A lysine stands out from the middle of a helix, with hydrophobic residues to one side of it and a run of positive charges to the other. It marks the site considered here on the bacterial polyketide synthase PksJ, the target of a designed nanobody (VHH).

Target sequence: MDKEQLINYMKMTLAEIIGCDADDIDENTSFFKLGITSVQALKVINKMRKKLNVEINPAAIFQYKCISDLAAYFLTLI

Starting nanobody: EVQLQASGGGLVQPGGSLRLSCAASGITLSDYDMSWYRQAPGKQREVVATILAEGIIAYQDSVEGRFTISRDMAKNTVYLQMNSLKPEDTAVYFCNAESAYRPEVDYWGQGTQVTVSS

Folding the sequences together gives this model.
């Protein structure tokens, strides 16, 4: 899975959790500006853990500014 | 067959408390991430509390400090203790079980109505 494929999967996952259209999510918009709450963040990280079959620190979403940065981090794990 | 039976809803005054229960059959809670969602009329369903199979817990900001998710492994049941209830907590509450291991495998219970009104 390359970075673009991972970003698209993360957009679809986040869109499902927050209840919006994935096409409306810009991968460079900060999670803070997107209004992501703690429980939403946990659900995203946990779905990614299962999809990628890796150990992921639940706090990772708060260590990275946006989907693009977080996707780069995930690529280091797979 | 997997079944999630939610109960414990009702009518309560503002500031009151309720405890919701979600009795599970056909699954073992140690293999599932359990969540409570709620849906108010005309709104999208939103997650309010989650407890992962390994025990990590998170809450929606609007309920943190007032709601507590817990589970009883012997009874195969998940709870939501709701304290300091407000009219904006009025919704149908649903429990959800998501496989801790298999992506995109989850189950939903039918809801239980919570109404907070004076």
């Amino acid at each position: 899975m390359d970075k673009e494929q991972l970003i698209n999967y993360m957009k679809m996952t986040l869109a499902e959790i927050i209840g919006c259209d994935a096409d409306d999510i810009d991968e460079n918009t900060s999670f803070f500006k997107l209004g992501i709450t703690s429980v939403q963040a946990l659900k995203v990280i946990n779905k990614m853990r299962k999809k990628l079959n890796v150990e992921i620190n639940p706090a990772a979403i708060f260590q990275y500014k946006c989907i693009s940065d977080l996707a780069a981090y995930f690529l280091t794990l797979i | 067959e997997v079944q999630l039976q939610a109960s414990g809803g009702g009518l309560v005054q503002p500031g009151g408390s309720l405890r919701l229960s979600c009795a599970a059959s056909g699954i073992t809670l140690s293999d599932y991430d359990m969540s409570w969602y709620r849906q108010a009329p005309g709104k999208q369903r939103e997650v309010v509390a989650t407890i992962l199979a390994e025990g990590i817990i998170a809450y929606q900001d609007s309920v943190e400090g007032r709601f507590t998710i817990s589970r009883d492994m012997a009874k195969n049941t998940v709870y939501l203790q709701m304290n300091s209830l407000k009219p904006e907590d009025t919704a149908v509450y649903f429990c959800n079980a998501e496989s801790a291991y298999r992506p995109e495998v989850d189950y939903w219970g039918q809801g239980t109505q919570v109404t907070v009104s004076s």

Residues are numbered sequentially along each chain, without an antibody numbering scheme, and that lysine is the target's Lys43. At the start, the binder's Ser35 hydrogen bonds to it, while Glu98 in CDR3 forms salt bridges with it and with target Lys47 and Lys50. The binder's CDR2 covers the target's hydrophobic Val39 and Leu42.

All structures and effects here are computed rather than measured, each effect resting on how a structure prediction model rates the interface. Every candidate is made from the best design so far, called the template, and compared with it.

What does Y59W/E104R do to the starting design?

Prediction: Predicted binding is greatly reduced. In the template, Tyr59 of CDR2 only grazes target Ser38 and Val39, and Glu104 of CDR3 only grazes target Tyr9. The candidate has a larger ring and a reversed charge, and it cannot be placed on the target with confidence. An arginine may be unwelcome near so many lysines, but such faint contacts do not explain the size of the loss.

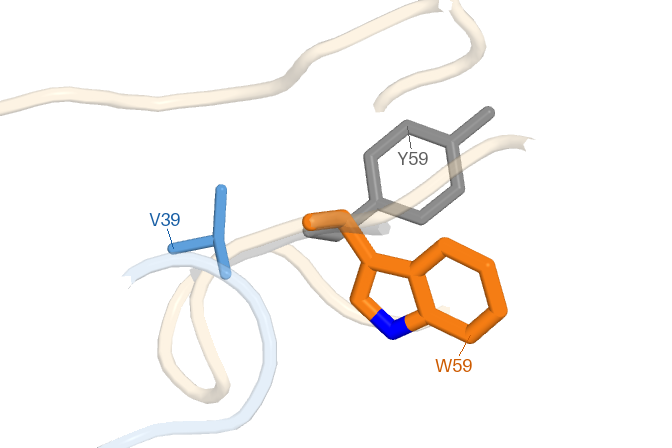
Y59W laid onto the template's pose near target Val39, with the old side chain gray, the new one orange and target residues blue. Here and below, any dashes link polar atoms that lie close in one sampled model; the discussion ignores those that don't recur across predictions.

How does L52M/P103Y/E104D fare?

Prediction: It comes out behind in the prediction. The binder's Leu52 in CDR2 rests against target Leu42 and Asn46, and its Pro103 in CDR3 against target Lys50, whereas Glu104 is peripheral. No reliable pose emerges after the changes. The flexible methionine or the bulky tyrosine may disturb that packing, and the starting design remains the template.

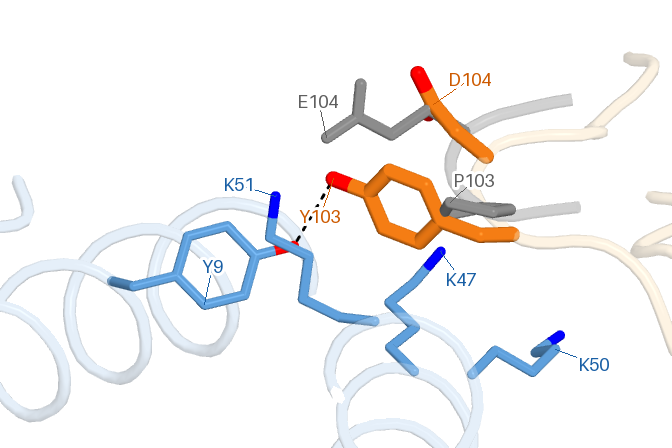
P103Y/E104D with target Tyr9, Lys47, Lys50 and Lys51.

What follows from T50Y/R102D/P103V?

Prediction: Predicted affinity increases, and this candidate becomes the template. In CDR2, Thr50 lies against target Val39 and Lys43; the tyrosine that replaces it lies against Leu42 and Lys43 and hydrogen bonds to target Asn46. In CDR3, Val103 extends the proline's contact with target Lys50 to Lys47 and Lys51, and in the framework Tyr37 gains a hydrogen bond to target Lys43.

Lysines have long hydrocarbon stems, which plausibly suit both a ring and a valine. Binder Asp102, like the arginine before it, hardly reaches target Lys50, though its charge may fit the surroundings better. The gain belongs to the changes as a group.

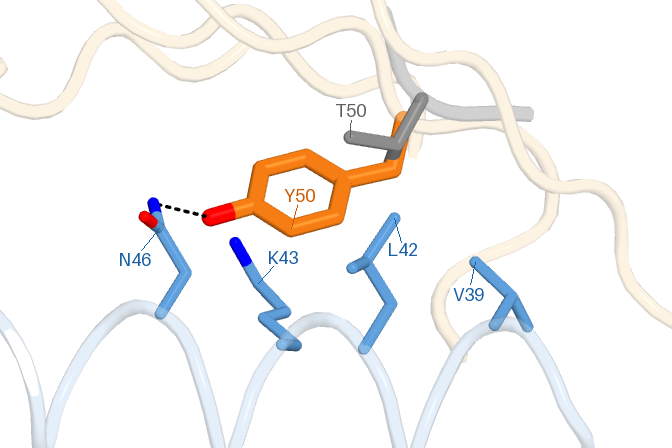
T50Y with target Val39, Leu42, Lys43 and Asn46.

What is the effect of E54D/S99D?

Prediction: The pair is predicted to be helpful, and both changes are carried forward. Position 54 in CDR2 has no lasting contact with the target before or after. Position 99 in CDR3 keeps its backbone hydrogen bond to target Lys50. The contacts therefore do not explain the gain, although added negative charge near a basic helix may contribute.

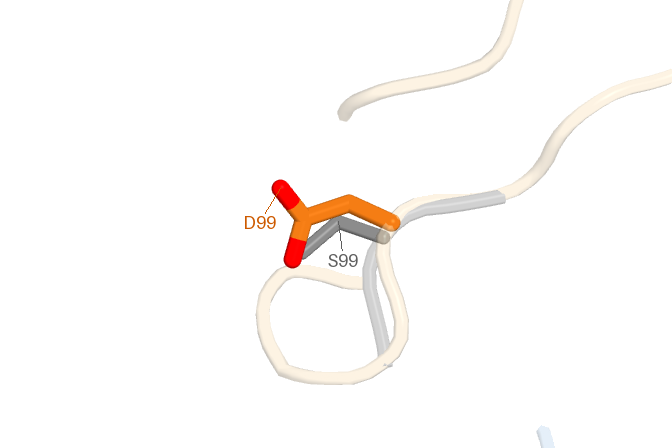
S99D, with no target residue close enough to be drawn.

How does Y50T/E104G compare with the template?

Prediction: It is predicted to be very damaging. Back at binder position 50, threonine only brushes target Val39, Leu42 and Lys43, and the bond to Asn46 is gone. The binder's Tyr37 also lets go of target Lys43, and its Gln60 loses a hydrogen bond to target Thr37. Position 104 makes no steady contact in either form, so the missing tyrosine is the likelier cause, though glycine could also loosen CDR3.

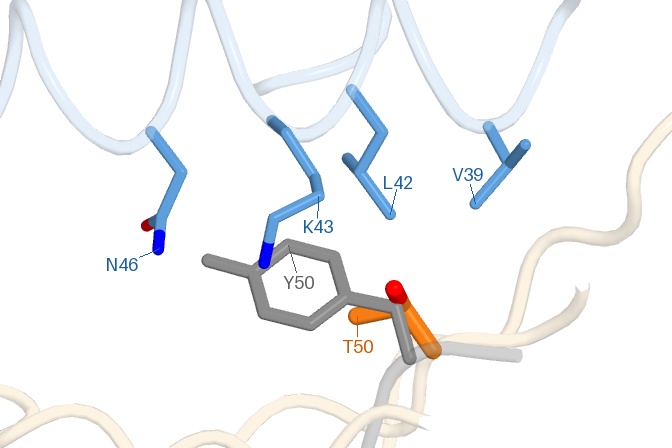
Y50T beside target Val39, Leu42, Lys43 and Asn46.

What happens with Y50D/D99Y?

Prediction: Predicted affinity decreases sharply. Binder Asp50 touches target Val39 and forms a salt bridge with Lys43, but gives up the tyrosine's contacts with Leu42 and Asn46. Meanwhile, target Lys43 loses its bonds to binder Tyr37 and Glu98, and binder Ala58 leaves target Leu42. The new salt bridge seems to come at the expense of existing ones. In CDR3, Tyr99 keeps the backbone bond to target Lys50 but removes a negative charge.

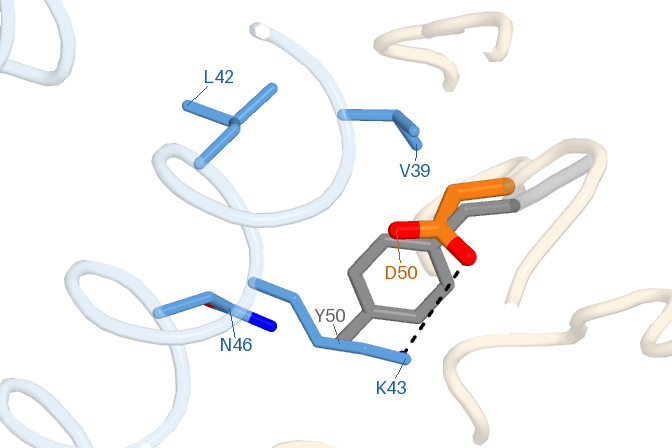
Y50D with target Val39, Leu42, Lys43 and Asn46.

Where does Y50T/E98Q/V103G land?

Prediction: It lands far behind in the prediction. The changes remove the binder's Tyr50 ring, the Glu98 charge that pairs with target Lys43, Lys47 and Lys50, and the Val103 side chain that leans on target Lys47, Lys50 and Lys51. The candidate has no trustworthy pose, and any of these losses could contribute.

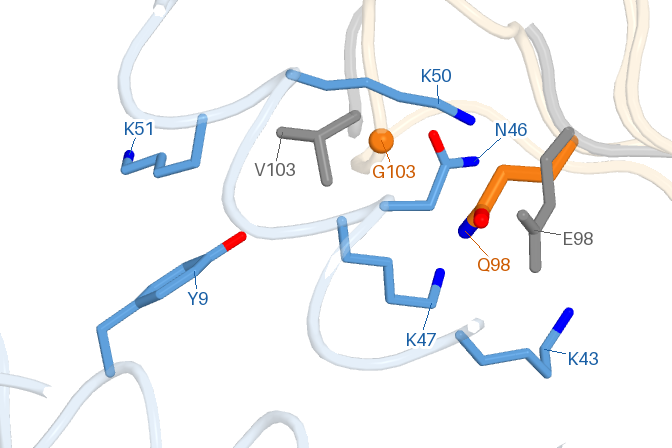
E98Q/V103G laid onto the template's pose, near target Lys43, Lys47, Lys50 and Lys51.

What comes of Y50T/D99S/V103P, which restores the starting residues at these positions?

Prediction: The combination is predicted to be strongly harmful. Binder Thr50 sits against target Val39 and Lys43 without bonding to Asn46, Pro103 no longer reaches target Lys51, and Ser99 keeps the backbone bond to target Lys50. Framework Tyr37 and Val47 both lose hold of target Lys43. Binder Glu98 gains some packing against target Lys47, apparently too little to compensate.

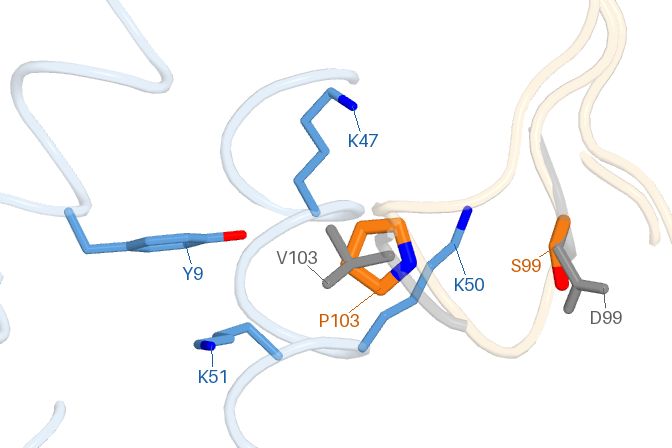
D99S/V103P with target Tyr9, Lys47, Lys50 and Lys51.

How does the template respond to I57A/E98F/V103Y?

Prediction: Predicted binding is much reduced. Ile57 of CDR2 has no stable target contact, but Glu98 and Val103 of CDR3 both engage the target's lysine cluster. With aromatic rings in their place, the modelled complex is too uncertain to read. Lost salt bridges and crowding are reasonable suspects.

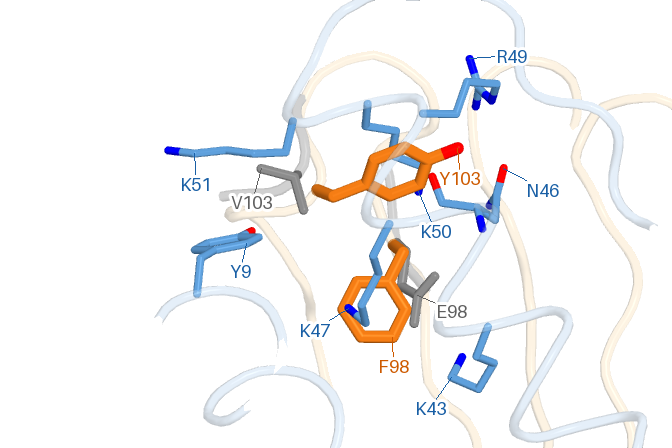
E98F/V103Y laid onto the template's pose, near target Lys43, Lys47, Lys50 and Lys51.

What about Y50T/E98Q?

Prediction: This pair is predicted to be highly damaging, even with binder Val103 left in place. No dependable pose is found. Glutamine is close to glutamate in size but cannot form salt bridges, and threonine lacks the tyrosine's reach to target Asn46. Both original residues contact target Lys43, so the candidate may lose its grip on the center of the site.

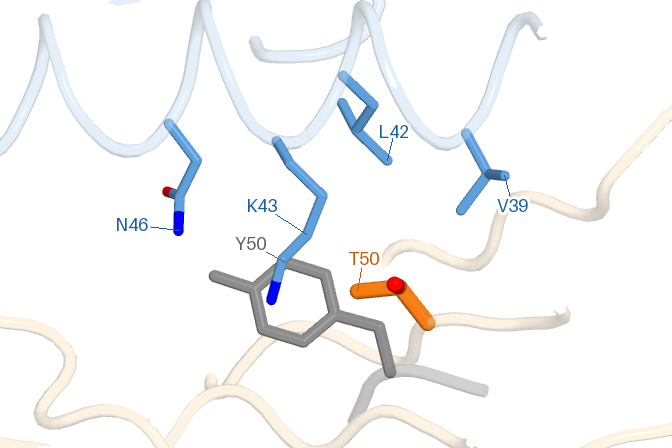
Y50T shown against target Val39, Leu42, Lys43 and Asn46.

What does A58K/E98S do?

Prediction: Predicted affinity decreases steeply. The small Ala58 of CDR2 fits against target Val39 and Leu42, a hydrophobic spot that probably has little use for a long, charged lysine. Serine at binder position 98 removes the acid facing the target's lysines. Both changes make the binder more positive, but without a credible pose this explanation remains an inference.

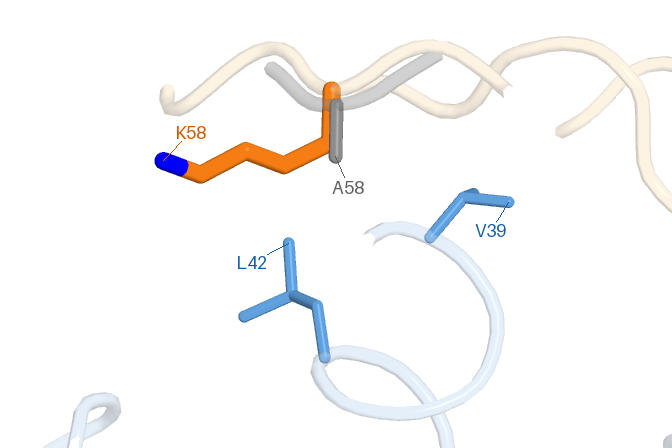
A58K laid onto the template's pose beside target Val39 and Leu42.

How does A100T/Y101R turn out?

Prediction: It is predicted to be advantageous and becomes the template. In CDR3, Ala100 bonds to target Arg49 through the backbone alone; threonine keeps that bond and adds a hydrogen bond from its side chain. Binder Arg101, like the tyrosine it replaces, only skims target Lys50. The new bond may account for the gain, although neither change is tested alone. Since this candidate adds a positive charge, net charge cannot be the whole story.

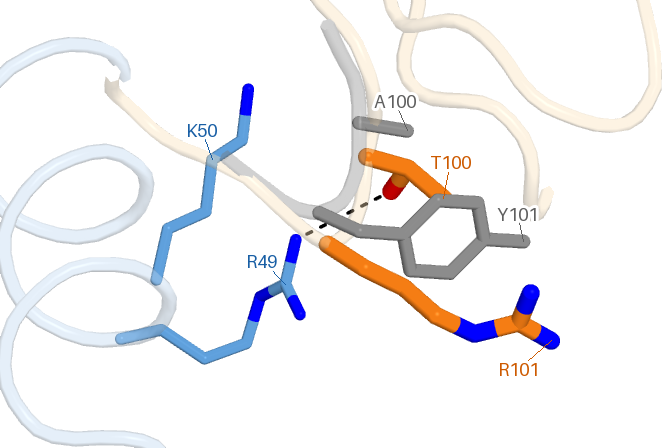
A100T/Y101R with target Arg49 and Lys50.

What is the outcome of D33E/S35W/R101D?

Prediction: It falls far behind in the prediction. In the template's CDR1, Asp33 hydrogen bonds to target Asn46 and pairs with Arg49 and Lys50, while Ser35 hydrogen bonds to target Lys43. Binder Arg101 is at the margin. The candidate's placement is uncertain, but tryptophan may be too large for the serine's space, and the longer glutamate may misplace its charge.

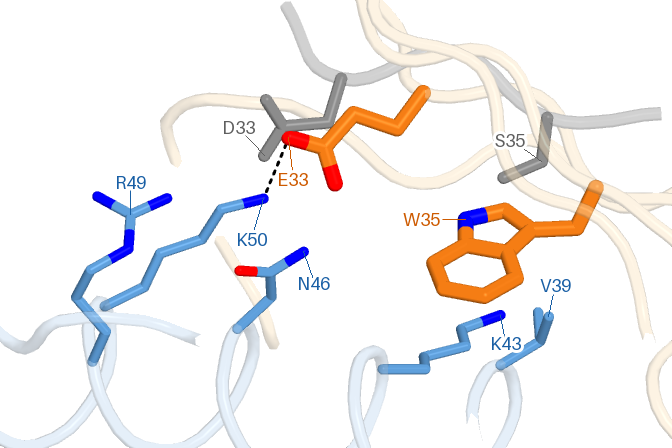
D33E/S35W with target Val39, Lys43, Asn46, Arg49 and Lys50.

What results from N96E/V103M?

Prediction: Predicted binding is greatly reduced, despite new contacts in CDR3. Glu96 forms a salt bridge with target Lys43, which the asparagine scarcely reaches. Met103 keeps the valine's contacts and adds target Tyr9, and binder Asp106 pairs with target Lys47.

Elsewhere, the binder loses the salt bridge from Asp33 to target Arg49, the hydrogen bond from Tyr37 to target Lys43, and the packing of Ile56 against target Leu42. The gains in CDR3 may pull the rest of the interface out of position.

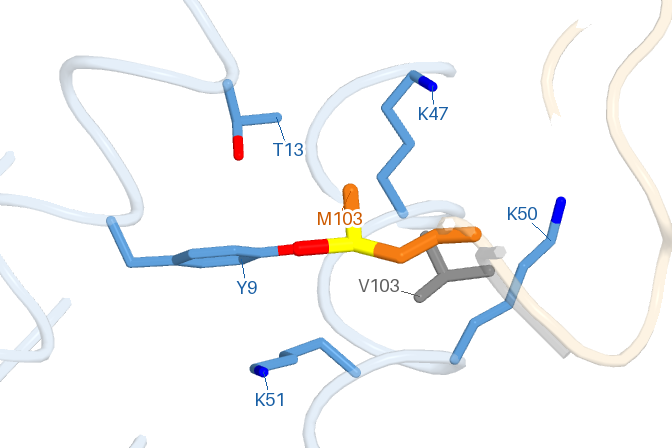
V103M with target Tyr9, Thr13, Lys47, Lys50 and Lys51.

How does S35L/I56M compare?

Prediction: It is predicted to be very harmful. In CDR1, Leu35 still touches target Lys43 but cannot supply the serine's hydrogen bond. In CDR2, Met56 keeps the contact with target Leu42 and extends to target Pro58. The framework, however, loses contacts from Val47 to target Lys43 and from Gln60 to target Thr37 and Val39. A hydrophobic group beside the lysine's charged tip could be part of the cost.

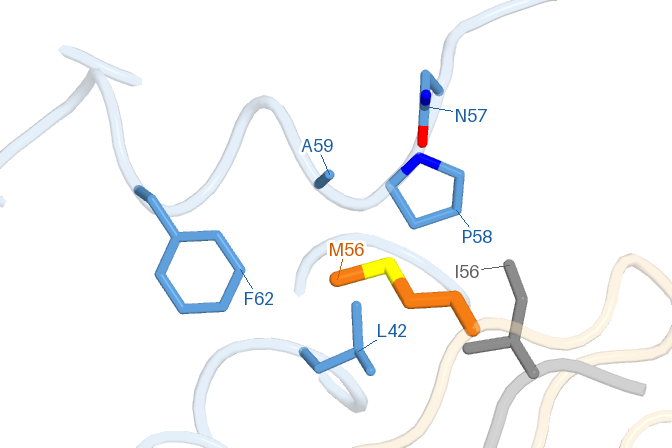
I56M with target Leu42, Asn57, Pro58, Ala59 and Phe62.

What does D33E/L52Y/D99E bring?

Prediction: Predicted affinity decreases. Binder Glu33 holds target Asn46 and Lys50 but misses Arg49, and Glu99 preserves the backbone bond to target Lys50. Binder Tyr52 touches target Asn46, yet neither it nor Tyr50 now covers target Leu42. Target Lys43 gains a bond to binder Asn96 while losing the Tyr37 bond and the Val47 contact, and binder Asp106 pairs with target Lys47. These new polar contacts do not appear to repay the losses.

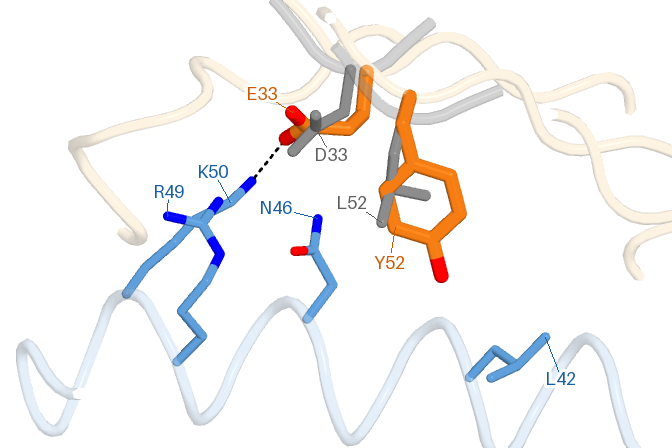
D33E/L52Y with target Leu42, Asn46, Arg49 and Lys50.

How does L52H/Y59F fare?

Prediction: It is predicted to be severely damaging. Both changes lie in CDR2, and the candidate has no convincing pose. Histidine puts a polar ring where leucine meets target Leu42 and Asn46, while phenylalanine removes a hydroxyl from a residue only loosely near target Ser38 and Val39. Position 52 seems the likelier cause, but the two are not separated.

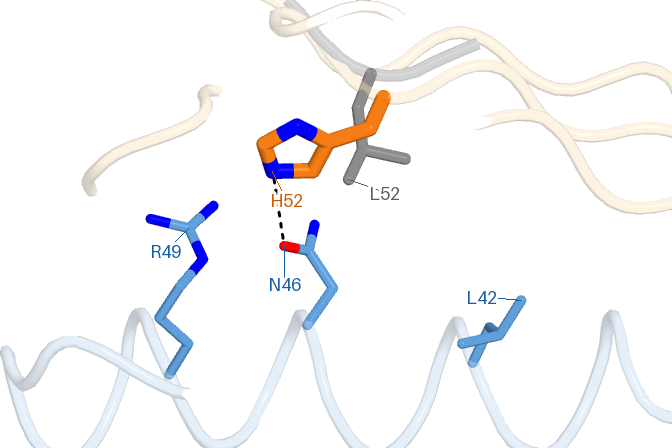
L52H with target Leu42, Asn46 and Arg49.

What is the effect of Y50F/R101M?

Prediction: Predicted binding is sharply reduced. Phenylalanine keeps the ring at binder position 50 but lacks the hydroxyl that bonds to target Asn46, and methionine replaces a CDR3 arginine that hardly meets target Lys50. This suggests that the hydroxyl matters, although the pose is unreliable and the second change may share the blame.

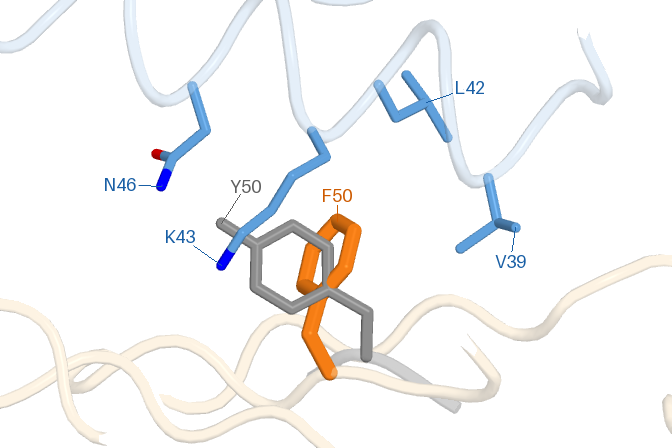
Y50F with target Val39, Leu42, Lys43 and Asn46.

Which design is best overall?

It is the template carrying T50Y/E54D/S99D/A100T/Y101R/R102D/P103V. It comes out far ahead of the starting nanobody in the prediction, and its interface is modelled with moderate confidence.

Final sequence: EVQLQASGGGLVQPGGSLRLSCAASGITLSDYDMSWYRQAPGKQREVVAYILADGIIAYQDSVEGRFTISRDMAKNTVYLQMNSLKPEDTAVYFCNAEDTRDVEVDYWGQGTQVTVSS

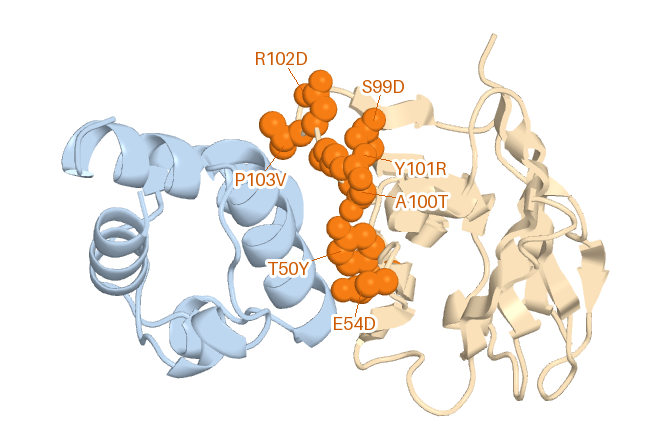
The whole final complex, with the target pale blue, the binder pale orange and the side chains that differ from the start as orange spheres.

What does this target want from a binder?

The predictions favor a tyrosine at binder position 50, with its ring against target Leu42 and Lys43 and a hydrogen bond to Asn46. Around target Lys43, they favor polar partners: the binder's small Ser35, its Tyr37 and its acidic Glu98, which also reaches target Lys47 and Lys50. Farther along the helix, the preferred binder has a short acid at 33 for target Asn46, Arg49 and Lys50, a threonine at 100 for Arg49, and a compact valine at 103 against the lysines. The target's Val39 and Leu42 are covered by the binder's aliphatic Val47, Leu52, Ile56 and Ala58, while framework Gln44 and Gln60 bond to target Gly19 and Thr37 at the edge.

The predictions disfavor candidates that replace binder Tyr50 or Glu98, enlarge positions 33, 35 or 58, or exchange Leu52 for a ring or methionine. New salt bridges bring no predicted benefit where established contacts are lost alongside them. Because every candidate combines changes, these preferences are inferences, best supported at binder positions 50 and 98.